Reading a nanobody interface on a GYD domain-containing protein

The starting design is a nanobody modelled against a GYD domain-containing protein from a SAR202 cluster bacterium. Every structure and binding effect here is computed, not measured.

Target sequence: MPRFILELAPSNGFYKSLVDNPRDRMTELAPVMQQAGLTWEQRYYVVGENKLIDIVSGDSDAVQALLLAVMSSPGFASATCRQITTSAETVPILQRAKESSFRPPSSS

Starting nanobody: QVQLVESGGGLVQPGGRLRLSCAASGFLNGFLALQWYRQSPGTERELVAAIYILDDVTDYGDSVKGRFTISRDNAKTTVYLEMNSLKPEDTATYYCSARNFKGEYWGRGTQVTVSS

Backbone model:
Amino acid sequence: MPRFILELAPSNGFYKSLVDNPRDRMTELAPVMQQAGLTWEQRYYVVGENKLIDIVSGDSDAVQALLLAVMSSPGFASATCRQITTSAETVPILQRAKESSFRPPSSS
Amino acid sequence: QVQLVESGGGLVQPGGRLRLSCAASGFLNGFLALQWYRQSPGTERELVAAIYILDDVTDYGDSVKGRFTISRDNAKTTVYLEMNSLKPEDTATYYCSARNFKGEYWGRGTQVTVSS
């Protein structure tokens, strides 16, 4: 299942809401992510920047739909999305590359 | 099935206040937006207030800014519209709306009439 890193810059209203009523937004937004068909691994707040990082996995269509919903919301200044792989997920990809490089067509 | 039911409308004098409520039934959640619209006969529906769930930001129509407040309860099952300093031009049918990835849902409306 493809994995993505989302980087979001929310408005001051987002932070004011959380300072006024501290809570875990992952718990609160879990139904939204489930309905989008996405697995939400973790949200990180980047210390010293206006940036949220969300690690999600699911079909690329589902991630794009979420990104478009974010971009259509007035409360985000920017959003980017990139596909990523873990170290473990990359092993079979490396294996495929090795097989291409080290297995020429039979010389016979 | 998701159903939205508005309540709290009625007749009120200019300068008065009302609180509208919108209750969602069923197990549907995962909303992206919760909104209040209004419509007078012969006009198009207009956005009054919205909560955008992903960023937890509110927005208001220019004619109601500073007078109306949208909110929701801690259980996220009820949406409110606090209406203060009501004017005759606020007379309309008020509709609750919710949107998620499956679609857009509407209540049947509640009438607000501001008249002396």

Numbering runs sequentially along each chain, not by an antibody scheme. The binder's CDR2, including Y52 through V57, lies against the target's S73 to F76 loop and reaches its S17, R23 and R25. CDR1 and CDR3 meet helical target residues, including Q35, A36, A65, L66 and A69. Each design changes the template, meaning the best design so far.

Q: The binder's F101, in CDR3, rests on target A36, A65, L66 and A69. Would F101V outcompete the template?

A: No, it is predicted to lose. Valine keeps target A36 and L66 but gives up A65 and A69, so it is probably too short to span this nonpolar patch.

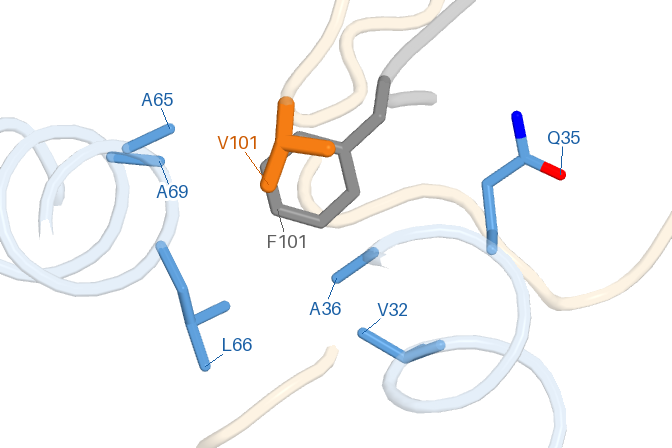
F101V beside target A36, A65, L66 and A69, with the old side chain gray, the new one orange and the target's residues blue. In every panel, a dashed line is a polar contact in that particular model; the discussion ignores those that don't recur across predictions.

Q: The binder's L32, in CDR1, leans on target A69. Does L32P strengthen binding?

A: No, predicted binding gets much weaker, and the complex cannot be modelled reliably. Proline restricts the backbone and lacks an amide hydrogen, so it may distort the loop.

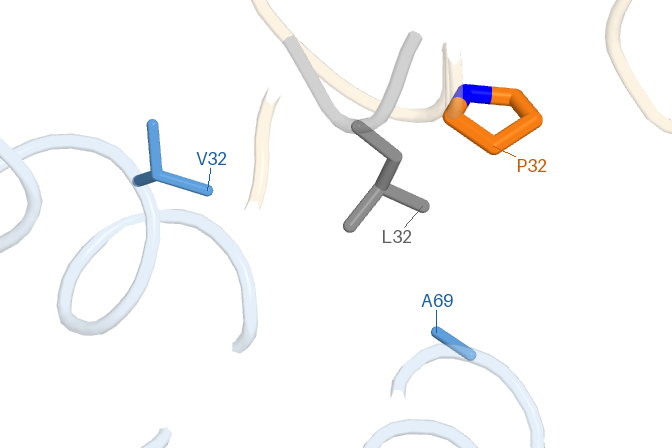
L32P with target V32 and A69.

Q: The binder's F31, in CDR1, only grazes target V32. Is F31Y bad news for binding?

A: Neither good nor bad, by prediction, and the template stays. Tyrosine grazes the same residue, and its hydroxyl apparently finds no partner.

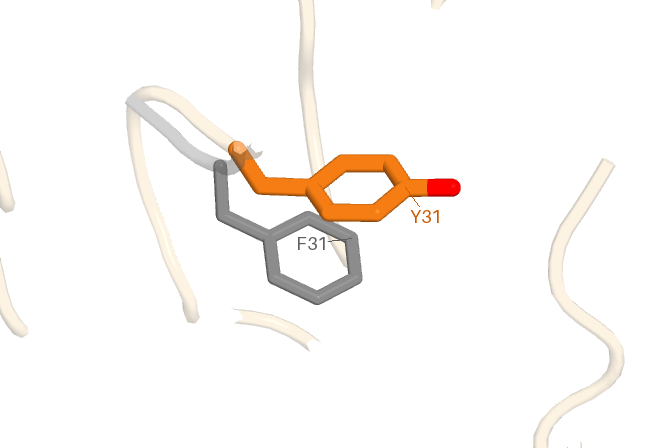
F31Y, with no target residue close enough to draw.

Q: The binder's Y52 lies against target P74. Would Y52V beat the template?

A: No, it is expected to lose badly. No trustworthy pose emerges. Aromatic rings stack well on proline, which valine presumably cannot imitate.

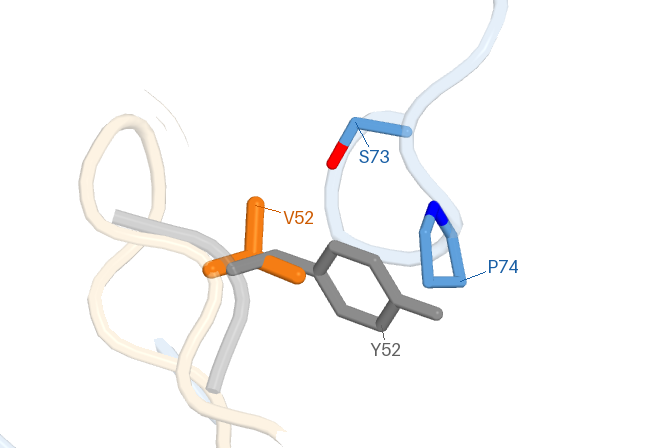
Y52V with target S73 and P74.

Q: The binder's D56 hydrogen-bonds to target S17 and forms a salt bridge with R23. Does D56S tighten binding?

A: No, modelled binding weakens. Serine hydrogen-bonds to target R23 and R25, but these neutral interactions likely fail to replace the charge pair and the S17 bond.

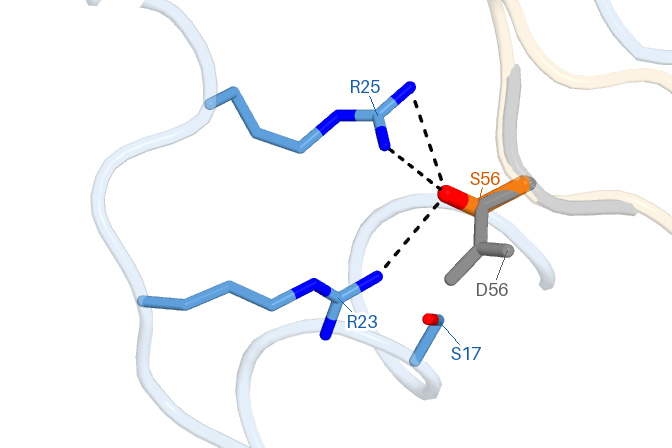
D56S with target S17, R23 and R25.

Q: Returning to the binder's F101, on target A36, A65, L66 and A69, does F101L hurt binding?

A: Yes, the prediction is worse. Leucine holds only target A36 and A65, and the binder's L54 slips off target A69 and V70. Like valine, it seems to cover too little of the patch.

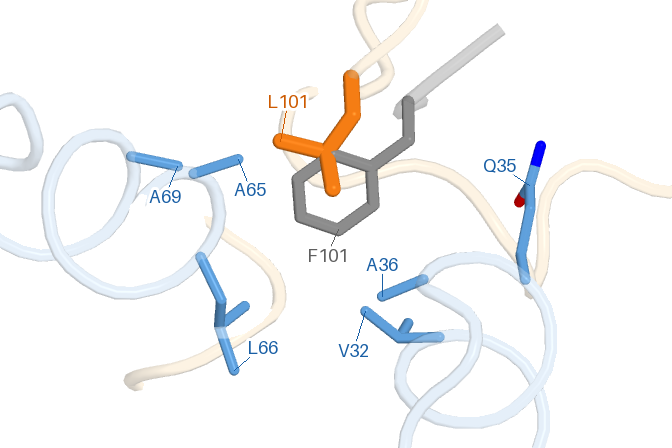
F101L with target A36, A65, L66 and A69.

Q: The binder's D55 hydrogen-bonds to target S73 and the G75 backbone, and touches G75 and F76. Would D55F outcompete the template?

A: Yes, it is predicted to win, and it becomes the template. Phenylalanine sits against target P10, F14, V70, S73, G75 and F76. Burying a ring in this largely nonpolar pocket probably outweighs the lost hydrogen bonds. The backbone of the binder's N29 also gains a hydrogen bond to target Q35.

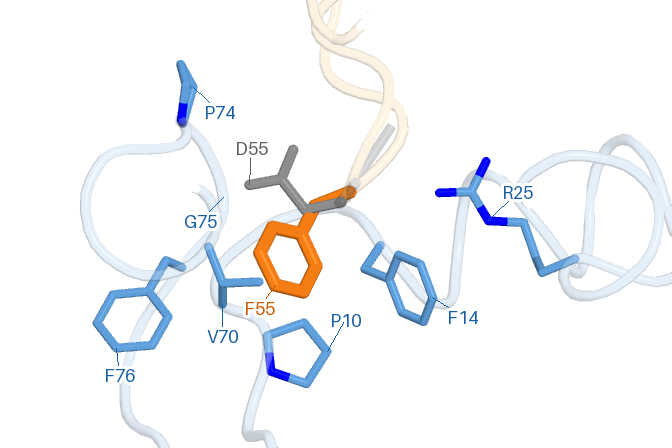
D55F with target P10, F14, V70, G75 and F76.

Q: The binder's F55 now occupies the pocket by target P10, F14, V70 and F76. Does F55L strengthen binding?

A: No, computed binding gets weaker. Leucine merely brushes target P10, F14, V70 and their neighbours, suggesting that a nonpolar side chain also needs the right size and shape.

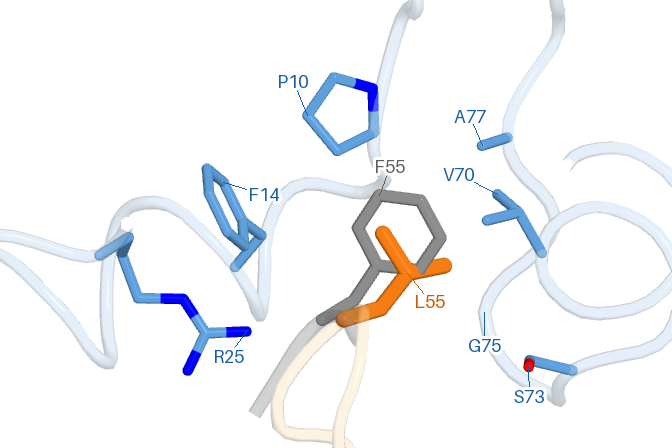
F55L with target P10, F14, V70 and G75.

Q: The binder's L54 touches target A69, V70 and S73, and its backbone hydrogen-bonds to R25. Is L54S bad news?

A: Yes, very bad news for predicted binding. The backbone bond survives, but the side-chain packing disappears. Small, polar serine likely leaves a gap over the target's helix.

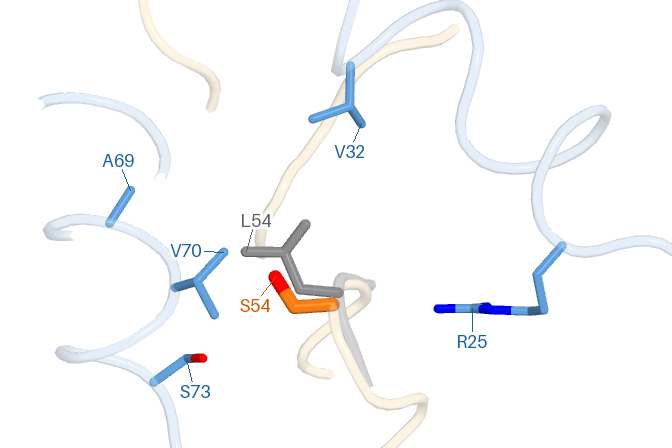
L54S with target R25, A69, V70 and S73.

Q: With the binder's F55 reaching from target G75 and F76 to P10, F14 and V70, would F55N outdo the template?

A: No, it is expected to lose. Asparagine keeps only target G75 and F76. Like the original aspartate, it appears too short and polar for the pocket.

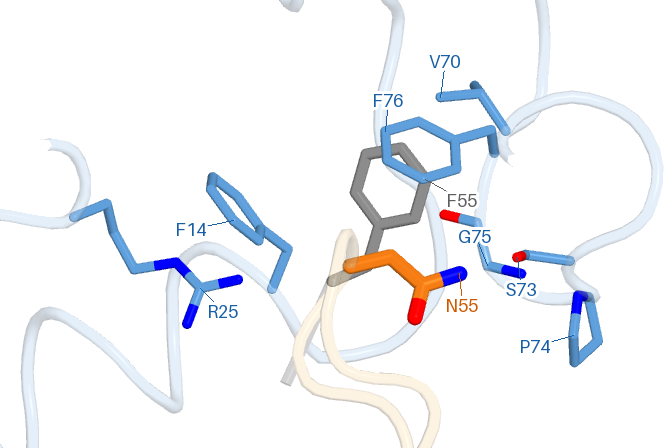
F55N with target F14, V70, G75 and F76.

Q: The binder's F55 contacts target P10, F14, V70, S73, G75 and F76. Does F55Y improve binding?

A: No, predicted binding weakens. Tyrosine touches the same residues, though the binder's N29 loses its bond to target Q35. The pocket contacts do not explain the drop; burying an unpaired hydroxyl may be costly.

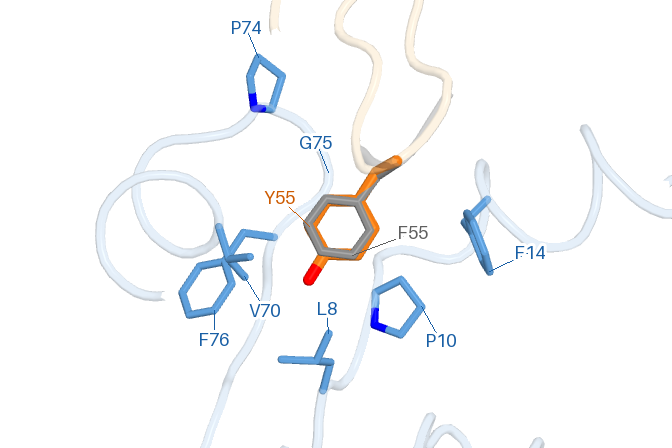
F55Y with target P10, F14, V70 and F76.

Q: The binder's Y52 still rests on target P74. Is Y52M harmful to binding?

A: Yes, it is predicted to be very harmful. Methionine still touches target P74, and only a little is lost elsewhere, so contacts alone do not account for the size of the fall. Together with the valine result, this suggests that tyrosine's flat, rigid ring matters.

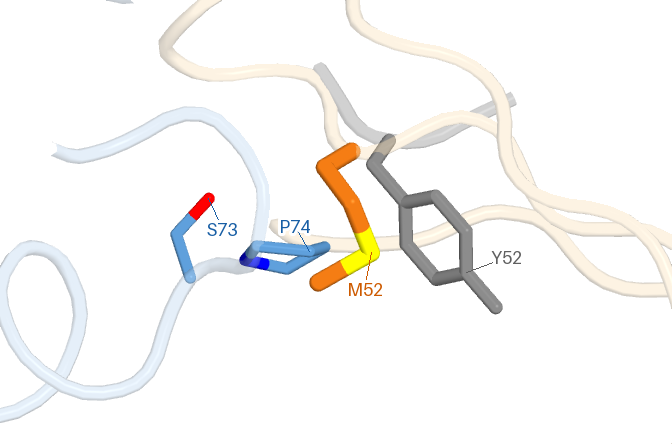
Y52M with target S73 and P74.

Q: In this template, the binder's L32 only skims target V32 and A69. Would L32F come out ahead?

A: Yes, it is predicted to, and the change is carried forward. Phenylalanine settles against both target residues, probably filling space that leucine left open. The binder's N29 loses its bond to target Q35, evidently an affordable loss here.

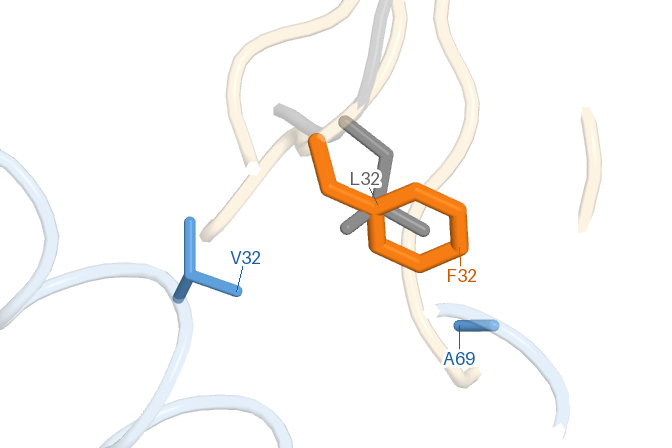
L32F with target V32 and A69.

Q: The binder's L54 lies on target A69, V70 and S73, with its backbone bonded to R25. Does L54Y strengthen binding?

A: No, modelled binding gets weaker. Tyrosine keeps the backbone bond and target V70, trades A69 and S73 for L8, L29 and L66, and hydrogen-bonds to the target's D54. These contacts do not explain the loss, though the bulk may crowd the site or make burying that aspartate costly.

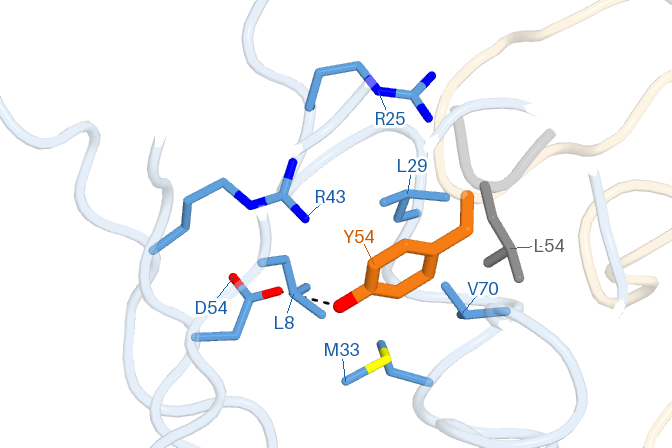
L54Y with target L8, R25, L29, D54 and V70.

Q: The binder's V57 touches target P74. Is V57R bad news?

A: Yes, predicted binding suffers. Arginine keeps target P74 but gains no salt bridge, while the binder's L54 loses target A69 and V70, and its F55 loses target P10. The larger side chain may unseat CDR2.

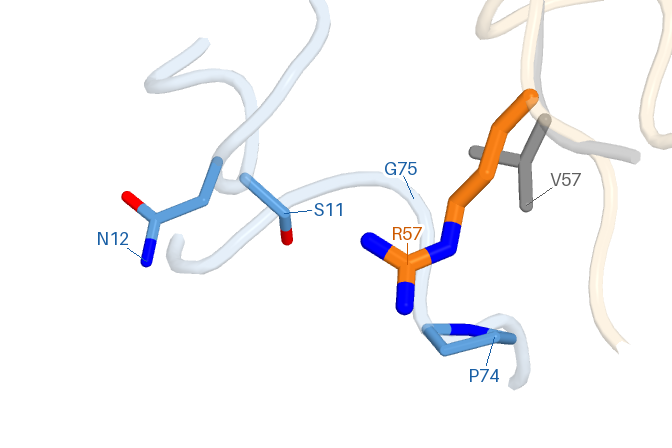
V57R with target S11, N12, P74 and G75.

Q: The binder's N29, in CDR1, now makes only faint contact with target Q35. Would N29D outcompete the template?

A: Yes, it is expected to, and it becomes the template. Aspartate rests against target P31, and the binder's I53 gains contact with target L29. No new salt bridge appears, so the benefit may come from better seating rather than charge pairing.

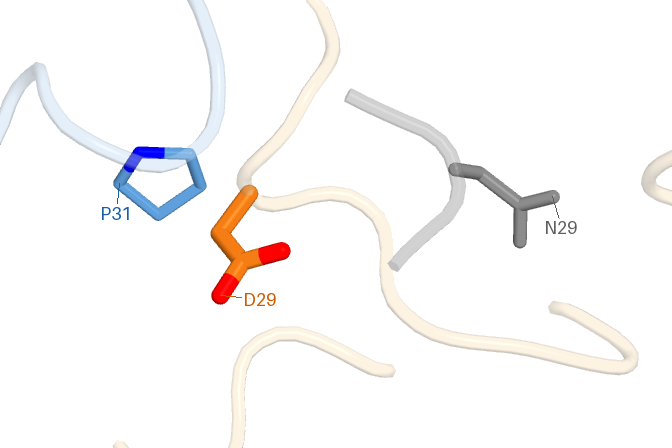
N29D with target P31, the old binder laid onto the new pose.

Q: The binder's V57 remains against target P74. Does V57I strengthen binding?

A: No, computed binding gets weaker. Isoleucine adds target G75, but the binder's I53 loses target L29 and its L54 loses target S73. As with arginine, extra bulk seems to disturb neighbouring contacts.

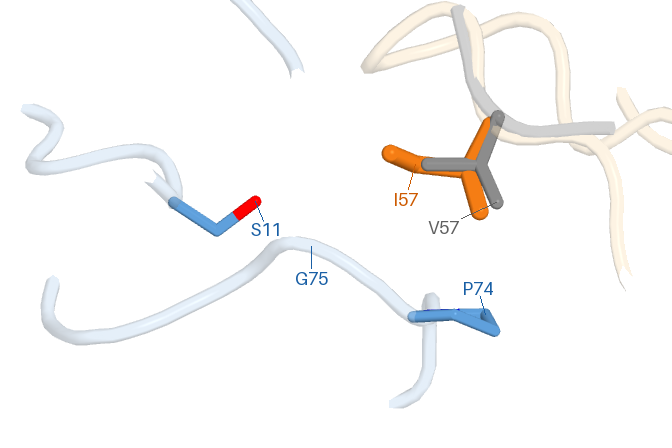
V57I with target S11, P74 and G75.

The best design carries N29D/L32F/D55F. It is predicted to bind far better than the start, and its interface is modelled with confidence.

Final nanobody: QVQLVESGGGLVQPGGRLRLSCAASGFLDGFFALQWYRQSPGTERELVAAIYILFDVTDYGDSVKGRFTISRDNAKTTVYLEMNSLKPEDTATYYCSARNFKGEYWGRGTQVTVSS

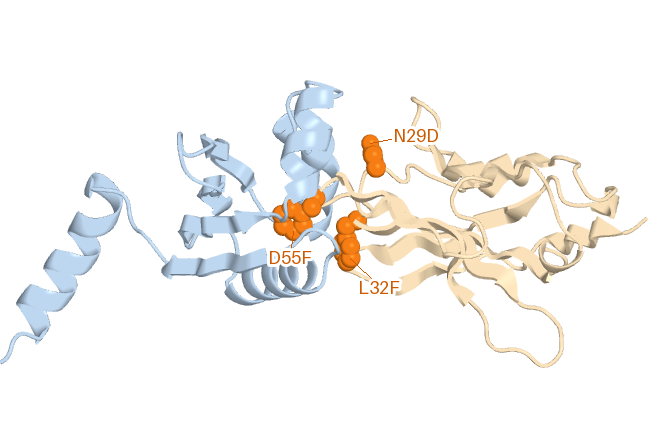
The whole final complex, with the target pale blue, the binder pale orange and the side chains that differ from the start as orange spheres.

For this target, the predictions favor a closely fitted, largely nonpolar interface led by CDR2. They favor tyrosine at binder position 52 against target P74, leucine at 54 over target A69 and V70, and phenylalanine at 55 in the pocket by target P10, F14 and F76. Binder position 56 does better with aspartate, paired with target R23 and S17, and 57 with a compact valine. The backbone at binder positions 53 and 54 hydrogen-bonds to target R25.

On the target's helices, the predictions favor phenylalanine at binder positions 32 and 101, both meeting target A69, and aspartate at 29 beside target P31. Binder position 31 accepts phenylalanine or tyrosine. They argue most strongly against losing the ring at binder position 52, serine at 54 and proline at 32. They also disfavor smaller side chains at 55 and 101, tyrosine at 54 or 55, and extra bulk at 57, even when it adds a contact.